Side-chain replacements in a minibinder against MutT

A phenylalanine set among three alanines in a beta strand is the most distinctive residue of this site on the DNA mismatch repair protein MutT from Micrococcales. All structures and binding effects described for the 86-residue minibinder were computed by a prediction model, and none was measured at the bench.

Target sequence: MADQHPLAADVWVFSPGFESVLVVEHRWRGLVPPGGRVEEGETPREAASRELREETGLDLDLGERPAFAALRSYRSDWPVTLGLSYWAIAETEAALRPEPGQPARWVLIDDHWRTFHPDDARVMRRFVAELCARKETAR

Starting binder: MKKFKTKEEYKKDYREKLKKKFGVEKPKKIEGDIDYYNIEILGKNFSVEVNYYSKGNLIYTIIEIIDPGMEVSEKKLKKILKELDN

The predicted pose of the binder on its target:
Amino acid sequence: MADQHPLAADVWVFSPGFESVLVVEHRWRGLVPPGGRVEEGETPREAASRELREETGLDLDLGERPAFAALRSYRSDWPVTLGLSYWAIAETEAALRPEPGQPARWVLIDDHWRTFHPDDARVMRRFVAELCARKETAR
Amino acid sequence: MKKFKTKEEYKKDYREKLKKKFGVEKPKKIEGDIDYYNIEILGKNFSVEVNYYSKGNLIYTIIEIIDPGMEVSEKKLKKILKELDN
Repeated sequence: MADQHPLAADVWVFSPGFESVLVVEHRWRGLVPPGGRVEEGETPREAASRELREETGLDLDLGERPAFAALRSYRSDWPVTLGLSYWAIAETEAALRPEPGQPARWVLIDDHWRTFHPDDARVMRRFVAELCARKETAR
Repeated sequence: MKKFKTKEEYKKDYREKLKKKFGVEKPKKIEGDIDYYNIEILGKNFSVEVNYYSKGNLIYTIIEIIDPGMEVSEKKLKKILKELDN
């Protein structure tokens, strides 16, 4: 059984220059990163990696810690879900093996795309900007 | 159980919850339907974004915690989100 809150994990996979990100066309949620529920016996990072492979065919080394976390719920009478978002790098030429009925494709980070959680892309773009700024400053 | 007719009523209620719980008098910044906060939770300061949405008759939030260093473990994140949910 999950702890106090249901757990979900996803992976934002970027092209090496951080110009594109990999999404799946979810039936109900629109364009979202690969991801799903954390199952018993696995960590959120393991769940993110498993879902990535199941939904895109990619087997990538994820960042050790999440890029961000989100609390998602209606306000009063539904369970709150904790979502942990990991990240990775992959070449856009990598062969994808999406699940039937859920296409996987690259979108530009700076484009707007329709999704159930319309500000997820904005938060991730902020994360990328901060990550890139740190690398430049640390040198 | 409180029902809200408008997004603005919901925003006001949630801002009061955060003020009561964490002592933050008001958001650091407001951008449309996004409130930005710096909140100390369990001994650590976070950037917290509260995004307000409407879908049909339902008004809801998505609360995003931004820790640029990503020093917070999964276990601590669960506790932090529990604090924000109340």

The first mutant, E64I/E71K, greatly improved predicted binding and was carried forward. The starting binder had no reliable placement, but now Ile64, in its fourth strand, made a backbone hydrogen bond with target Ala69, while loop residue Lys71 only grazed target Arg65. Isoleucine favors beta structure and may have supported strand pairing, although the two replacements were not tested separately.

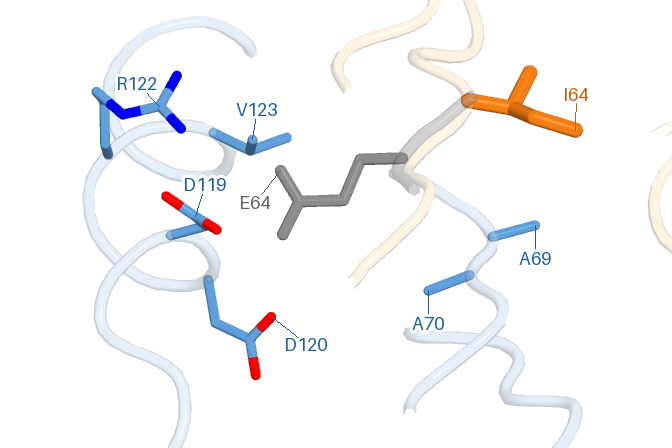
E64I near target Ala69, Ala70 and Asp119, with the old side chain gray, the new one orange and target residues blue. The close-ups each come from a single predicted structure, whose polar contacts are dashed; the description keeps to bonds found in a majority of the models.

I59F, in the same binder strand, was predicted to be severely damaging. Ile59 had rested against target Ser73, Tyr74, Arg75 and Phe116, whereas the phenylalanine only brushed Ser73. The rigid ring probably could not fit where the compact, branched side chain had.

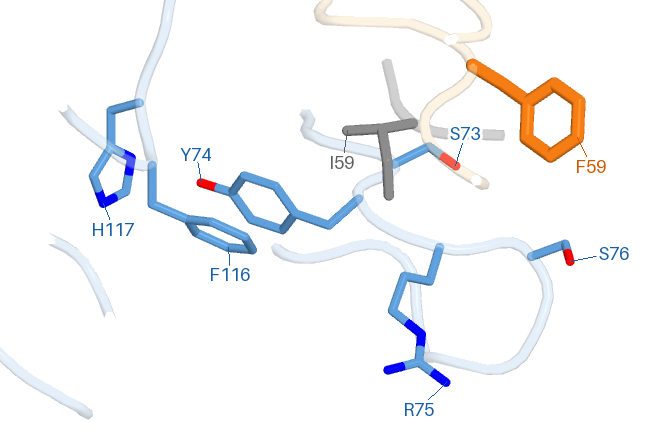
I59F beside target Ser73, Tyr74, Arg75 and Phe116.

L77T, in the binder's second helix, left predicted binding essentially unchanged and was not kept. Both side chains touched target Pro66 and Leu84, suggesting that threonine offered enough nonpolar surface there.

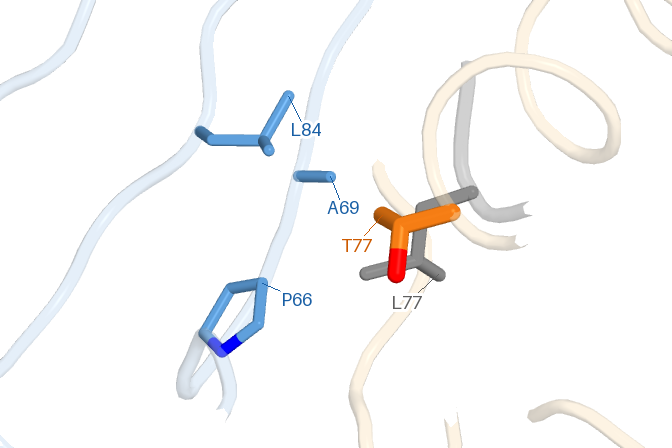
L77T with target Pro66, Ala69 and Leu84.

With N57F, predicted affinity increased, and this mutant became the best design so far. The binder's loop asparagine had hydrogen-bonded to target Ser76, while phenylalanine lay against target Tyr74 and Phe116. Covering two aromatic residues was apparently worth more than a polar contact for which water could compete.

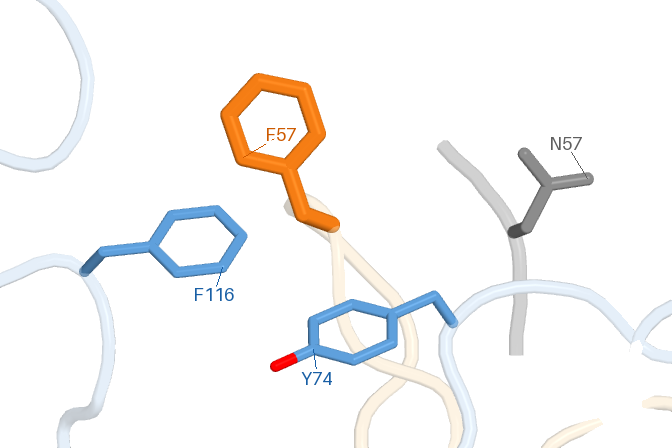
N57F near target Tyr74 and Phe116, with the old binder laid onto the new pose.

I65Y/P68D was predicted to be tolerated, without a gain, and was set aside. On the binder's fourth strand, Tyr65 preserved the isoleucine's contacts with target Val123 and Arg126. In the following loop, Pro68 had met target Phe127, Glu130, Leu131 and Arg134, but aspartate scarcely reached Arg134. The contacts did not explain why that loss cost so little.

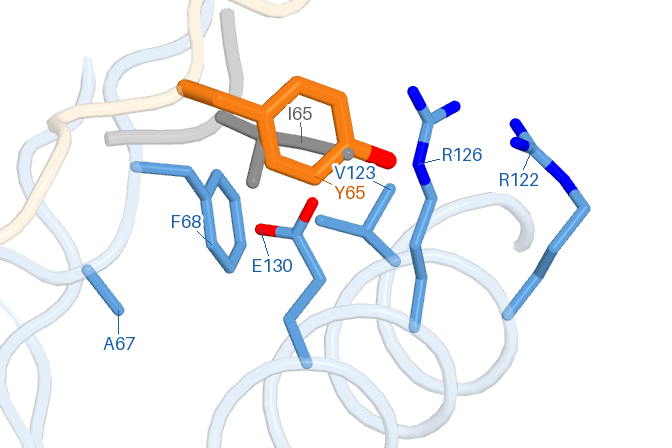
I65Y among target Phe68, Val123 and Arg126.

I63D/E74I sharply reduced predicted binding. Binder Ile63 had sat among target Phe68, Ala70, Asp119 and Val123. Aspartate retained only Val123 and brought a negative charge close to target Asp120, a plausible penalty. In the binder's second helix, Ile74 touched target Pro66 and Leu84 but lacked the glutamate's hydrogen bonds to Tyr86 and the Arg45 backbone. Either replacement could have contributed.

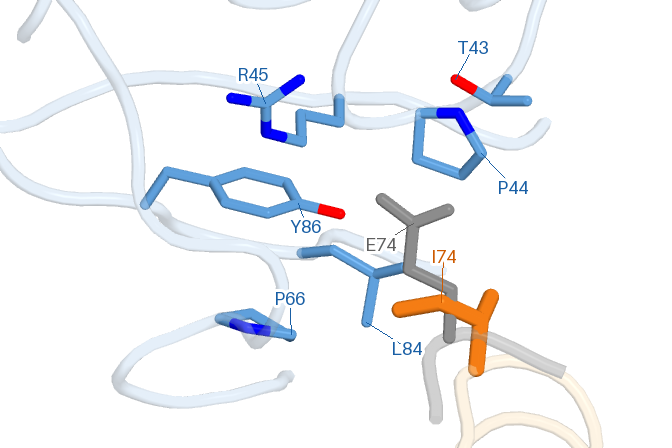
E74I near target Arg45, Pro66, Leu84 and Tyr86.

For I64Y, predicted affinity decreased steeply. Binder Ile64 had touched target Ala69 and paired with its backbone. Tyrosine instead lay among target Phe68, Ala70, Asp119, Asp120 and Val123, hydrogen-bonding to Asp120. The binder shifted, and its Phe57 lost target Phe116, so the new contacts seem to have come at the expense of the wider alignment.

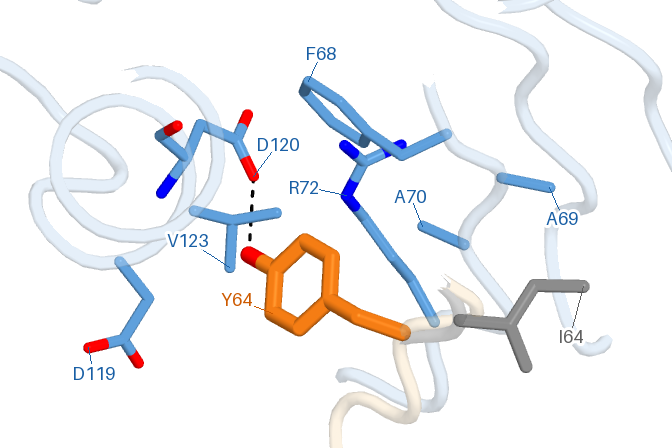
I64Y with target Phe68, Ala69, Asp120 and Val123.

F4Q/I62Y was predicted to be strongly damaging. Binder Phe4, in a loop, had touched target Ser76, and glutamine found no lasting partner. Binder Ile62 had paired with the backbone of target Leu71, while tyrosine lost that bond and leaned on target Arg72 and Tyr74. Disturbed strand pairing was a likely cause, though F4Q could not be excluded.

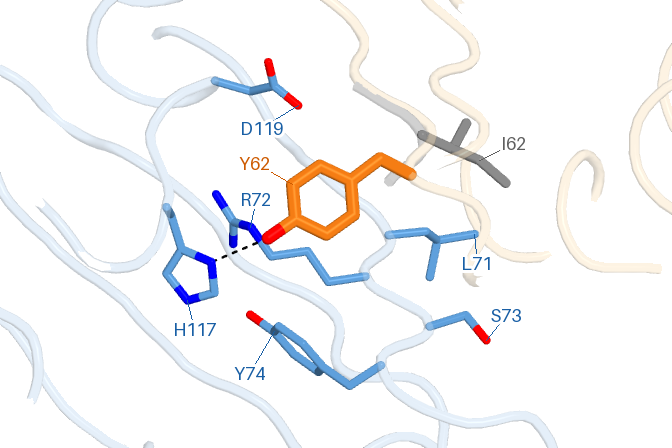
I62Y beside target Leu71, Arg72 and Tyr74.

M70E reduced predicted binding. This binder loop position kept its backbone hydrogen bond to target Arg65, and binder Asp67 even gained a salt bridge with target Arg134, so the contacts left the decline unexplained.

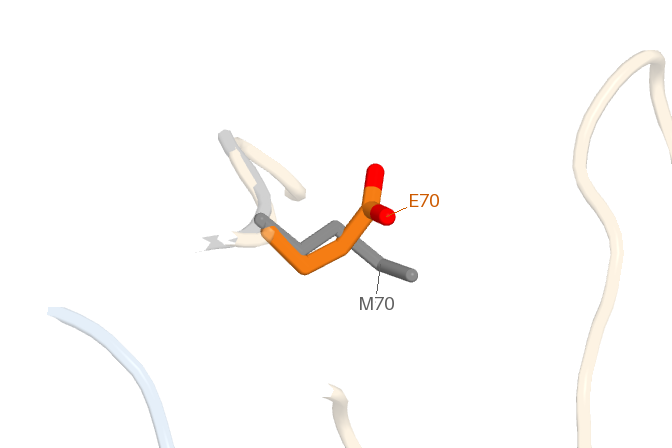
M70E, with no target residue close enough to be drawn.

With I64A/E74L, predicted affinity decreased drastically. The binder could no longer be placed with confidence, leaving no new contacts to inspect. Alanine may have weakened the strand that paired with target Ala69, and leucine could not have supplied the glutamate's hydrogen bonds to target Arg45 and Tyr86.

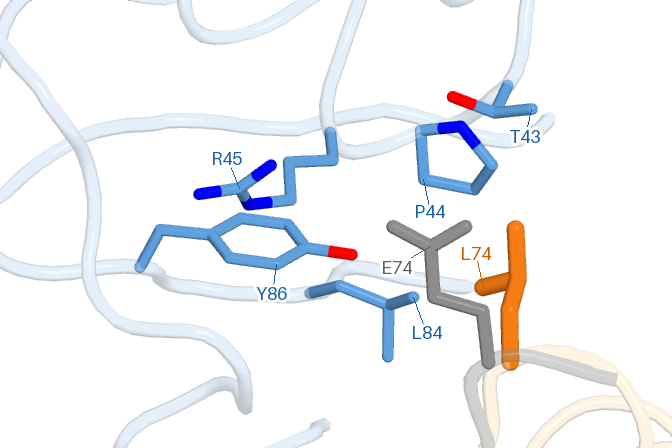
E74L near target Pro44, Arg45 and Tyr86, with the mutant laid onto the earlier design's pose.

P68E/D85W was predicted to be damaging. Binder Glu68 only skimmed target Arg65, Leu131 and Arg134, giving up the proline's seat on the target helix. Near the binder's C terminus, Trp85 exchanged a hydrogen bond to target His5 for contact with Leu71 and Val80. That added packing apparently did not repay what was lost at one or both positions.

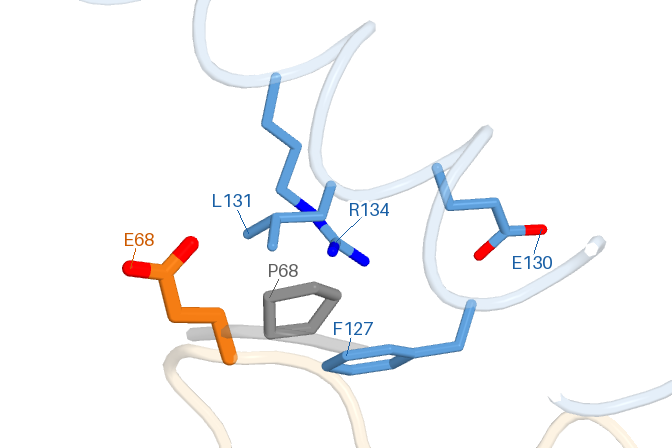
P68E against target Phe127, Glu130, Leu131 and Arg134.

I62W greatly reduced predicted binding. Like isoleucine, tryptophan touched target Leu71 and paired with its backbone, so the contacts offered no explanation. A bulky ring may simply suit this part of the binder's strand poorly.

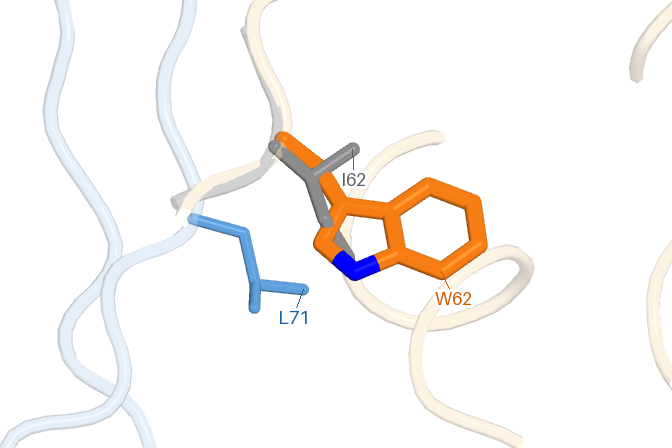
I62W next to target Leu71.

After Y10Q, in the binder's first helix, predicted binding was about the same, and the replacement was not retained. Tyrosine had only just reached target Ser76 and glutamine made no consistent contact, as expected of a peripheral position.

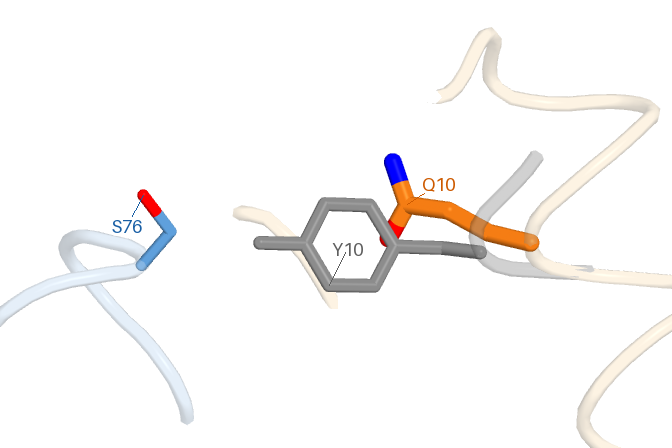
Y10Q near target Ser76.

Y53S/I62T brought a large decrease in predicted affinity. In the binder's third strand, Tyr53 had covered target Pro118 and hydrogen-bonded to Asp119, and serine did neither. Binder Thr62 touched target Arg72 but no longer paired with Leu71. The two effects could not be separated, but every mutant that replaced Ile62 had fared much worse.

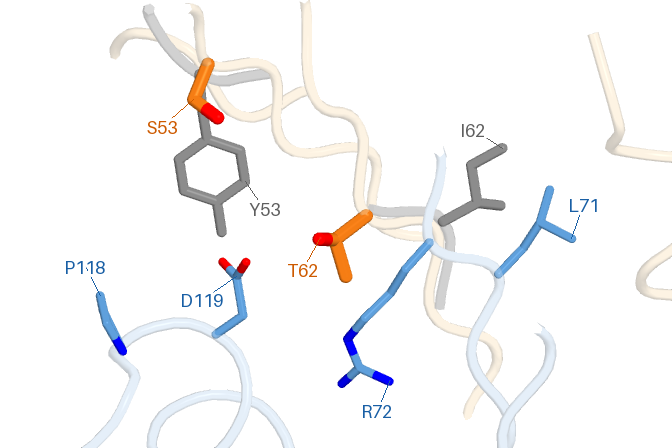
Y53S and I62T with target Leu71, Arg72, Pro118 and Asp119.

K71E/E74W was predicted to be advantageous, and both replacements entered the best design so far. Binder position 71 returned to glutamate and lost its marginal contact with target Arg65. Binder Trp74 gave up the hydrogen bonds to target Arg45 and Tyr86, kept Pro44 and Leu84, and added Leu7 and Leu82. The broad indole probably covered this hydrophobic patch well, which the isoleucine tried earlier had not done, although none of the replacements at 74 was tested alone.

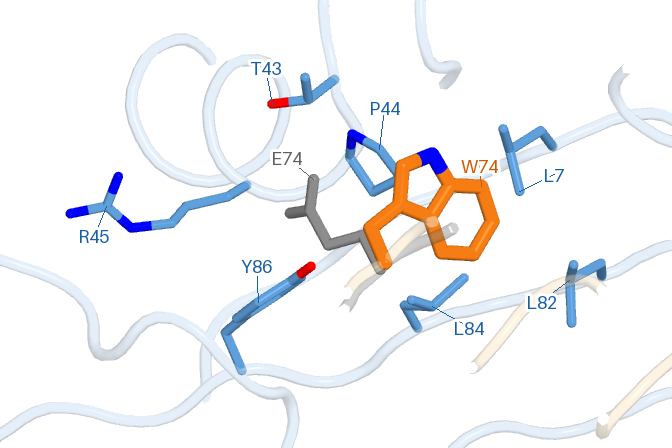
E74W among target Leu7, Pro44, Leu82 and Leu84.

L81V was predicted to be tolerated but offered no advantage and was not adopted. In the binder's second helix, valine stayed against target Leu82 and traded Ala69 for Leu71, apparently an even exchange of nonpolar contacts.

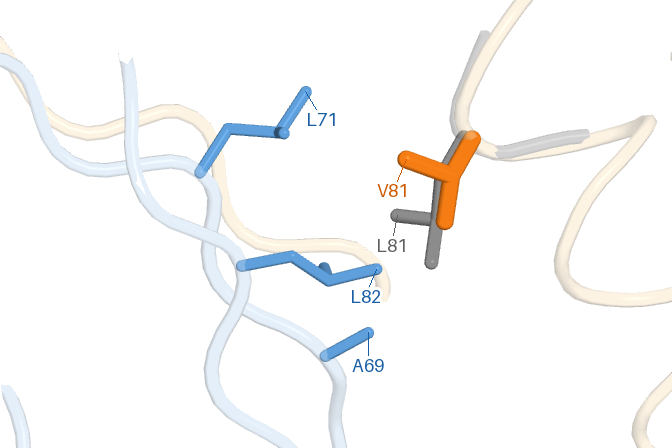
L81V with target Ala69, Leu71 and Leu82.

L58V/D85Q reduced predicted binding by a wide margin. Binder Leu58 had spanned target Arg72, Tyr74 and Pro118 from its loop, while valine reached only Tyr74. Binder Tyr53 and Phe57 also lost target Pro118 and His117, respectively. Since binder Gln85 preserved the hydrogen bond to target His5, the shorter side chain at 58 was the likelier cause.

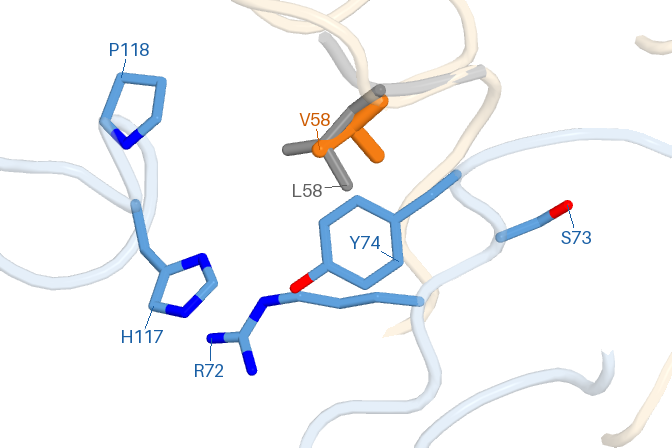
L58V beside target Arg72, Tyr74 and Pro118.

The best design overall was the K71E/E74W mutant. It differed from the start by N57F/E64I/E74W, and its predicted binding was greatly improved, with a confidently modelled interface.

Final binder: MKKFKTKEEYKKDYREKLKKKFGVEKPKKIEGDIDYYNIEILGKNFSVEVNYYSKGFLIYTIIIIIDPGMEVSWKKLKKILKELDN

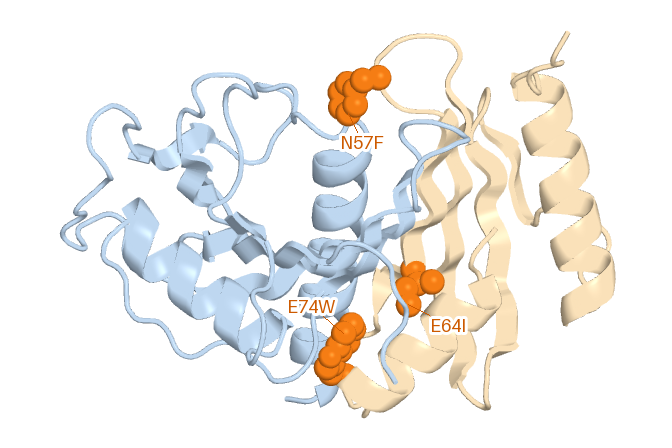
The whole final complex, with the target pale blue, the binder pale orange and the side chains that differ from the start as orange spheres.

Above all, the predictions favored a binder strand, residues 59 to 66, paired backbone to backbone with target Ser73, Leu71, Ala69 and Ala67. Isoleucine suited binder positions 59, 62 and 64, and Ile63 supplied nonpolar contact with target Phe68 and Val123.

Around that strand, the favored design placed an aromatic ring at 57 against target Tyr74 and Phe116, a leucine at 58 reaching target Pro118, and a tryptophan at 74 on the target's leucine-rich patch. Binder Pro68 rested on the target helix. Polar support came from binder Asn51 and Tyr53, bonded to target Asp119, and from binder Glu49, which formed salt bridges with target Arg122 and Arg126. Binder positions 10, 77 and 81 accepted the smaller residues tried.

The predictions argued against aromatic side chains at binder positions 59, 62 and 64, and against glutamate at 70. With less certainty, because the replacements came in pairs, they also disfavored a negative charge at 63 and smaller side chains at 53, 58, 62 and 64.